Substitutions in a minibinder against a Bet v I/Major latex protein domain

Our target is a Bet v I/Major latex protein domain-containing protein from Lamiales.

Here is its sequence: MGITKLSQEIKVQISPKRFFKAMVTESETNLPKVIPKAIKSVEILHGDGGSGTIRKTTFADGSAATYKIHALETENYECKFSMIEGSTLGDKLESIHFDQKIVDTKDGGCIVKLETEYHTKGDIQLSDDEIKVAKEQNIGYYSLAEETLLANPSICA

And here is the starting minibinder: SEAVDALIRVLQRFMREADSVEELRAKVRRFRDRLERRARRRRRGGGGGDDGDDEEDEEDIEELAKYNLDPLLPVFDFFLLLIPQ

Backbone model:
Amino acid sequence: MGITKLSQEIKVQISPKRFFKAMVTESETNLPKVIPKAIKSVEILHGDGGSGTIRKTTFADGSAATYKIHALETENYECKFSMIEGSTLGDKLESIHFDQKIVDTKDGGCIVKLETEYHTKGDIQLSDDEIKVAKEQNIGYYSLAEETLLANPSICA
Amino acid sequence: SEAVDALIRVLQRFMREADSVEELRAKVRRFRDRLERRARRRRRGGGGGDDGDDEEDEEDIEELAKYNLDPLLPVFDFFLLLIPQ
Repeated sequence: MGITKLSQEIKVQISPKRFFKAMVTESETNLPKVIPKAIKSVEILHGDGGSGTIRKTTFADGSAATYKIHALETENYECKFSMIEGSTLGDKLESIHFDQKIVDTKDGGCIVKLETEYHTKGDIQLSDDEIKVAKEQNIGYYSLAEETLLANPSICA
Repeated sequence: SEAVDALIRVLQRFMREADSVEELRAKVRRFRDRLERRARRRRRGGGGGDDGDDEEDEEDIEELAKYNLDPLLPVFDFFLLLIPQ
């Protein structure tokens, strides 16, 4: 089993409080509204939304993933969570782990400081090029949310 | 590399254009398959042939087809796997 780590900072033109609410603290209500192109529904299978929570996301194409919340630091806008099941893992991955911190830029926006760990099956290692496209996928996810929130000021206001 | 940078620009455009995860997957898969077909024709020495029914993205196909595609195809496949994320 291998672990590939990546770090990225993603600028978002949404306040940290609003973005954290949309993406993390009320995500089972809000994610389908905030990222309708990708997310059909979010269901809490176990827990209360904090540490130990098991969450199922059903994507717009009908596929699904299961996430576990390891830590939720609402005052610091930080959430640690993992994808532990889902078609996204395919033949290469056992799990994907995220450490997401949202930091106020003091200009009305925020920065998402994202640490991602890809835990690979067997002796598989992700190439530098695979890591580059993984970074772009992460950027795209947050950009979709930003687009909706900018276009709809009342969502998660 | 330059090849992956060009690929990323195409993927970024597809992510902006697609109306859903399904459409994004379809656009990426279609582009990947068309690019692979173009590369096979070039290796056989058949250059410049008609791809049939798709004029869309032809400039991007021509740009990427200039590179050795063998290392790029696994990168496409990984991106497709990460959809829906």

Nothing here has been measured in a laboratory; the structures and the changes in binding are all computed.

We begin with E to A at position 22, in the binder's second helix. Computed binding stays about level. The glutamate only grazes the target's D61, whereas the alanine packs against it. You might expect some benefit from removing a negative charge beside an aspartate, but none shows. The starting design remains our baseline, the best design so far, on which each new round builds.

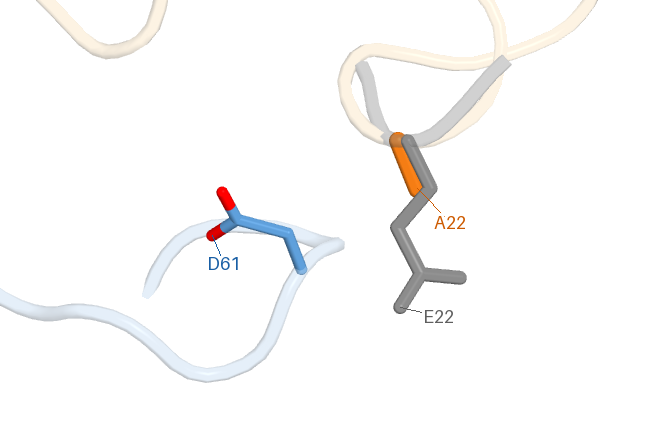
E to A at binder position 22 beside target D61, with the old side chain in gray, the new one in orange and the target in blue. Throughout, dashed lines are the polar contacts of just the one model drawn; the discussion ignores those that don't recur across predictions.

Round two pairs A to Y at position 18 with F to S at position 78, and computed binding goes down sharply. In the baseline, the binder's A18 makes a backbone hydrogen bond to target K37, and its F78 rests against target L126 and E130. The variant cannot be placed reliably on the target. Added bulk in a loop or the loss of an aromatic ring could be responsible, and we keep neither substitution.

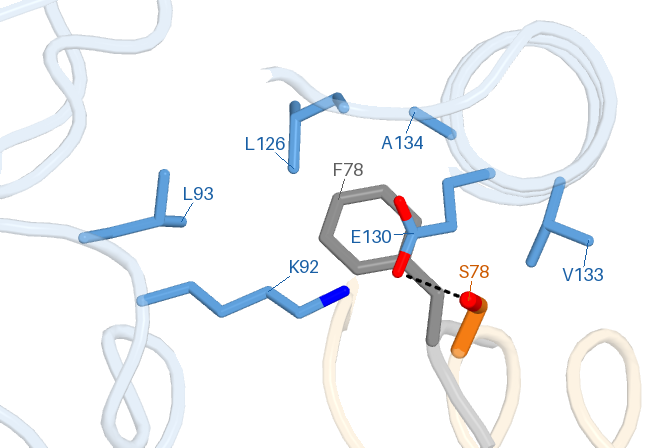
F to S at binder position 78, with target residues including L126, E130 and V133.

Next comes V to W at position 75, in the fourth helix. This underperforms badly in silico. The valine sits against D129 and V133 on a target helix, and with tryptophan there is no trustworthy model of the complex. A reasonable inference is that a space suited to valine cannot take a large indole ring.

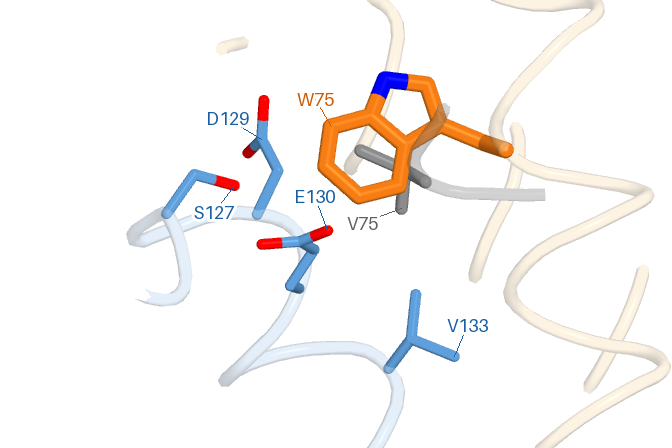
V to W at binder position 75, near target D129, E130 and V133.

Round four makes the same exchange in the second helix, V to W at position 21. Computed binding goes up. Both residues make a backbone-to-backbone hydrogen bond with target K37 and touch A38, but tryptophan gives up valine's contact with D61 and reaches the target's Q137, Y141 and L144. There seems to be room here for a broad ring to cover aromatic and aliphatic surface that valine cannot reach. W21 joins the baseline.

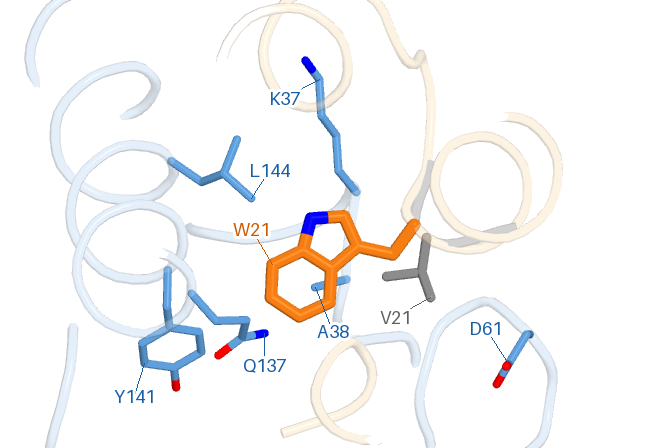
V to W at binder position 21, among target K37, A38, D61, Q137, Y141 and L144.

Now we move one residue back, to S to Q at position 20, and computed binding goes a long way down. This loop serine only brushes target K37, and the variant has no dependable placement, so the contacts do not explain the loss. Perhaps serine helps to start the second helix, as it often does in proteins. We keep it.

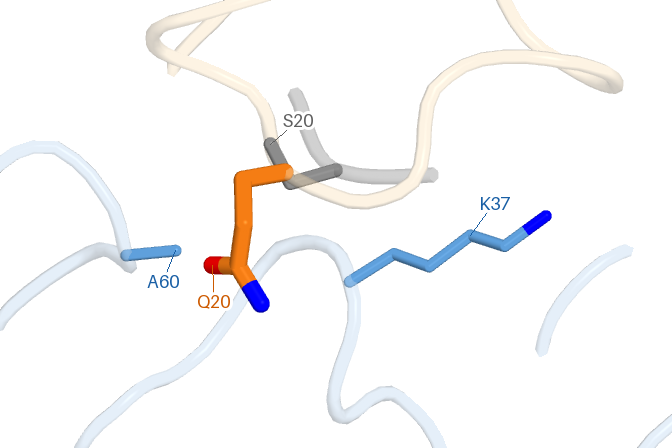
S to Q at binder position 20, near target K37 and A60.

In round six, L to H at position 81 underperforms in silico. The leucine, in the fourth helix, leans on target T88. Histidine touches T88, L89 and G90 and hydrogen bonds to their backbone, while the binder's W21 loses its contact with target Q137. The new bonds may not repay the cost of taking a polar ring out of water, and leucine stays.

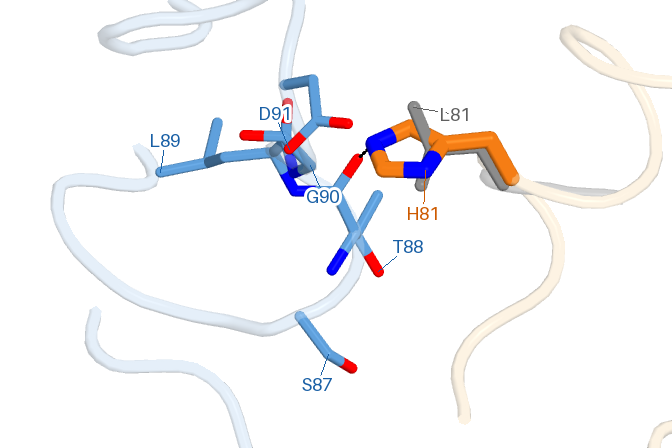
L to H at binder position 81, alongside target T88, L89 and G90.

Round seven combines E to A at position 22 with I to N at position 83, and the pair outperforms the baseline in silico. Position 22 touches target D61 before and after. In the binder's tail, I83 offers just a backbone hydrogen bond to target Q137. Asparagine keeps that, packs against the target's F59 and M83, and hydrogen bonds to S63, S87 and T88. The neighboring binder residue P84 gains target A38 and Y141, although W21 lets go of Y141 and L144.

Since A22 alone makes little difference on the starting design, asparagine is the likelier source of the gain, plausibly because its amide suits this cluster of hydroxyl groups. Both substitutions are carried forward.

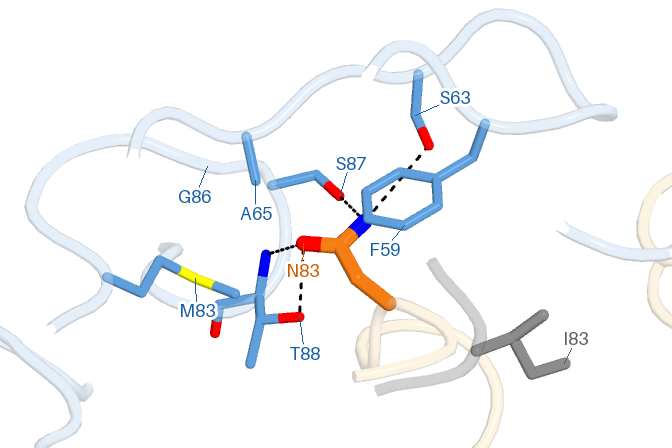
I to N at binder position 83, with target residues including F59, S63, M83, S87 and T88.

For round eight we have Q to M at position 12 and N to P at position 83. Computed binding goes down. The binder's Q12 hydrogen bonds to target E136, where methionine can only pack. Proline touches the target's F59, M83 and T88, but it has no hydrogen bond donor, and the network around N83 disappears. Either polar loss could matter, and this round cannot separate them. The baseline stands.

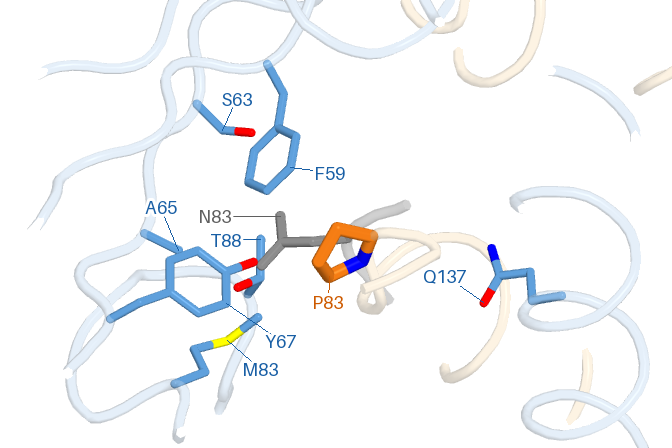
N to P at binder position 83, near target F59, S63, M83, T88 and Q137.

With D to T at position 54, in round nine, computed binding is essentially unchanged. Neither residue makes lasting contact with the target from this acidic loop, which probably explains why the charge matters so little. The substitution is not kept.

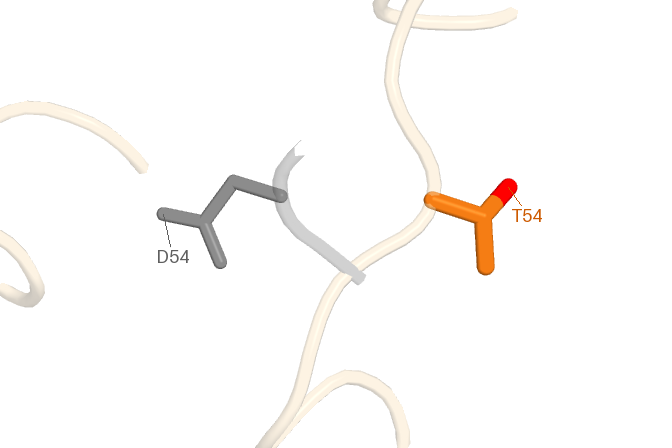
D to T at binder position 54, with the old binder laid onto the new pose and no target residue close enough to draw.

Round ten brings I to K at position 8 together with P to V at position 84. In silico, the variant underperforms by a wide margin. In the baseline, I8 in the first helix lies against target K132, V133 and E136, and P84 against target A38, F59 and Y141. No reliable complex emerges for the variant. Lysine might be repelled by K132, or valine might loosen a tail that proline holds in shape, but we cannot assign the blame. Both are dropped.

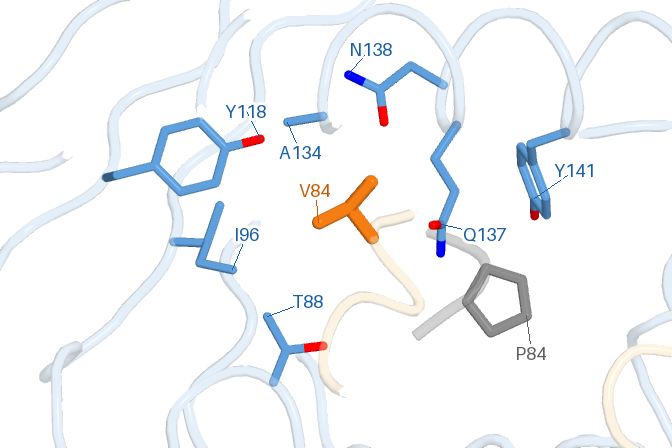
P to V at binder position 84, with the variant laid onto the earlier design's pose near target Q137, N138 and Y141.

In round eleven, L to P at position 69 sends computed binding up. Neither side chain has a steady contact with the target, but elsewhere the binder's L11 gains target V133, W21 regains L144, and F79 regains Q137, a contact lost in round seven. Proline restricts the backbone, so it may steady the loop before the fourth helix, though that is only an inference. P69 enters the baseline.

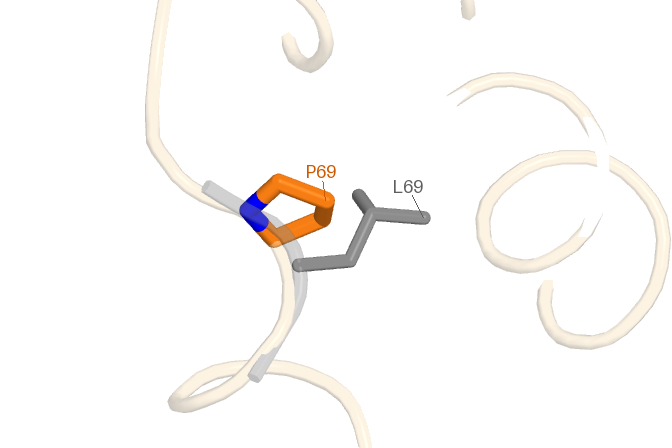
L to P at binder position 69, with no target residue near enough to show.

Round twelve is G to A at position 45, and it performs about like the baseline in silico. This glycine-rich loop position makes no persistent contact with the target in either version. Restricting a loop evidently does not always help, and we retain glycine.

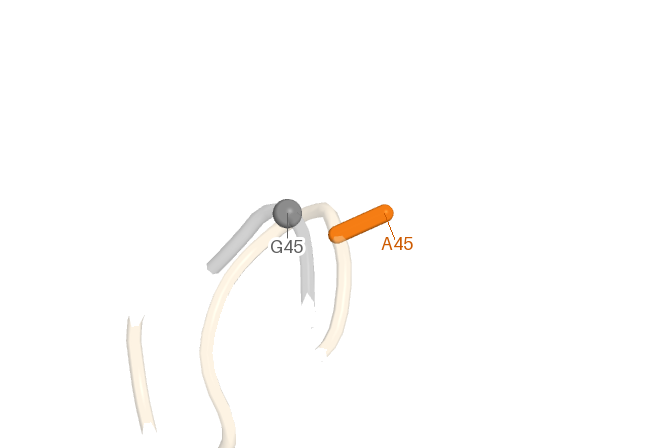
G to A at binder position 45, with no target residue within drawing distance.

Round thirteen takes Q to M at position 12 by itself, and computed binding goes down. Methionine still packs against target E136, but the hydrogen bond is gone. Other contacts shift too: the binder's M15 moves from target E136 to G140, L11 loses V133, and V75 loses D129. The amide seems the better partner for that carboxylate in this setting, and Q12 stays.

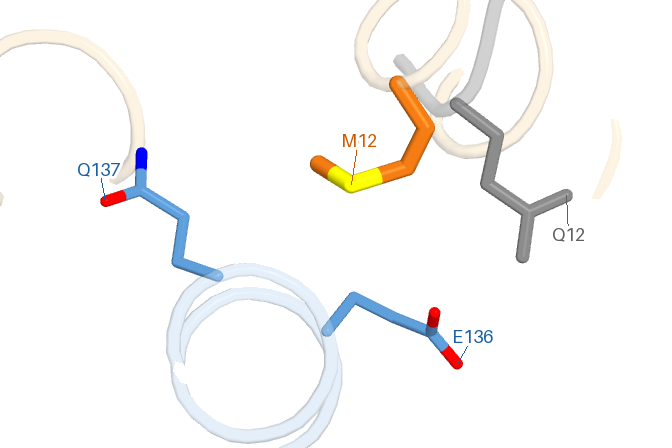
Q to M at binder position 12, beside target E136 and Q137.

Then we come to R to T at position 25 with F to I at position 79. Computed binding goes down steeply. The binder's R25 forms a salt bridge with target D61, whereas the short, neutral threonine holds no contact. F79 packs against target V133 and Q137; isoleucine keeps V133 but meets Q137 through a backbone hydrogen bond. Losing the charge pair and shrinking the hydrophobic surface are both plausible costs, but neither is tested alone. We keep the baseline.

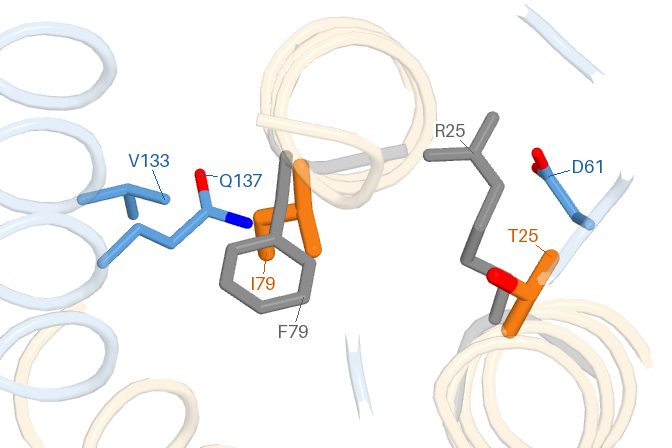
R to T at binder position 25 and F to I at position 79, with target D61, V133 and Q137.

Round fifteen joins Q to M at position 12 with P to E at position 71, and computed binding holds roughly steady. Methionine again gives up the hydrogen bond to target E136, this time packing against Q137 as well as E136. Position 71, in the fourth helix, has no stable target contact either way. Since M12 alone underperforms on this same baseline, E71 appears to compensate indirectly, by a route the contacts do not establish. Neither is adopted.

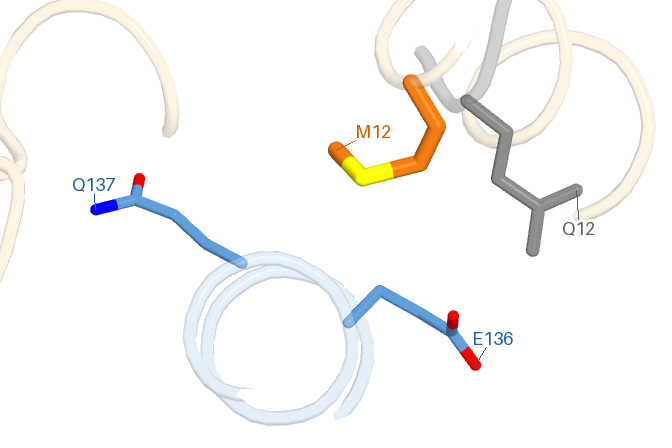
Q to M at binder position 12 in the paired variant, with target E136 and Q137.

In round sixteen, F to T at position 78 underperforms in silico. Phenylalanine spans target L126 and E130. Threonine touches E130 and hydrogen bonds to it but loses L126, and the binder's N83 loses its hydrogen bond to target S87. A small polar residue seems a poor exchange for the ring, which also fits round two, where serine is one of the substitutions.

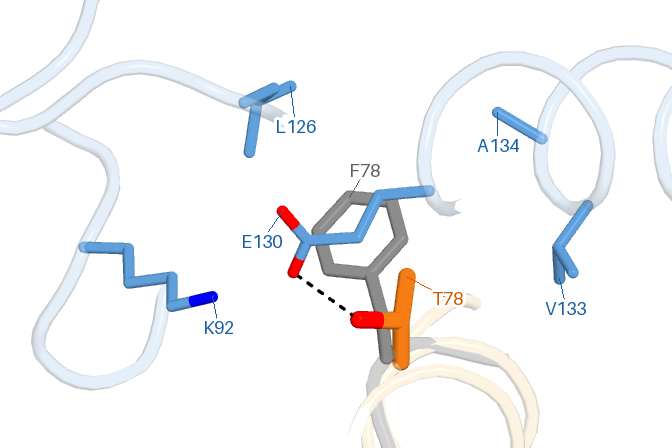
F to T at binder position 78, near target K92, L126, E130, V133 and A134.

The best design overall is therefore the one from round eleven, carrying W21, A22, P69 and N83. It far outperforms the starting design in silico, and its interface is predicted with confidence.

Its sequence is: SEAVDALIRVLQRFMREADSWAELRAKVRRFRDRLERRARRRRRGGGGGDDGDDEEDEEDIEELAKYNPDPLLPVFDFFLLLNPQ

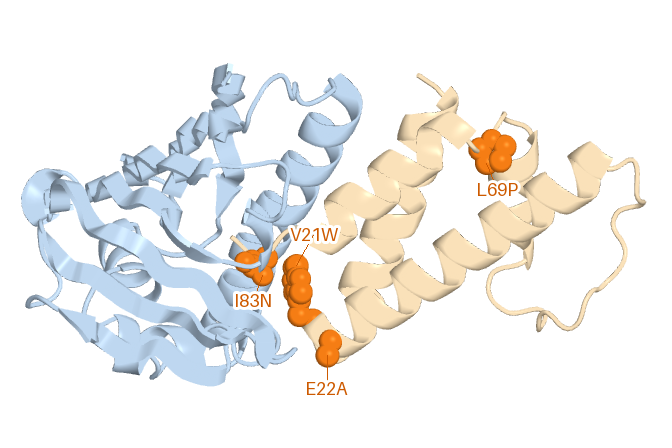
The whole final complex, with the target in pale blue, the binder in pale orange and the side chains that differ from the start as orange spheres.

So what does this target want? Along its helical stretch from D129 to L144, the predictions favor mostly hydrophobic binder residues: V4, I8, L11 and M15 from the first helix, and V75, F78, F79 and L82 from the fourth helix and tail. Size depends on the site, with a large ring preferred at 21, phenylalanine at 78, compact valine at 75, and leucine at 81 against target T88.

The favored polar residues have specific partners. The binder's Q12 meets target E136, R25 meets D61, and N83 meets S63, S87 and T88. Beside N83, P84 fits against the target's F59 and Y141, and Q85 hydrogen bonds to its Y67 and Y142. Outside the main contacts, the predictions favor serine at 20 and proline at 69.

They disfavor tryptophan at 75, glutamine at 20, a small polar residue at 78, histidine at 81 and, on its own, methionine at 12. They also argue for keeping I8, R25, F79 and P84, although that evidence comes only from paired substitutions.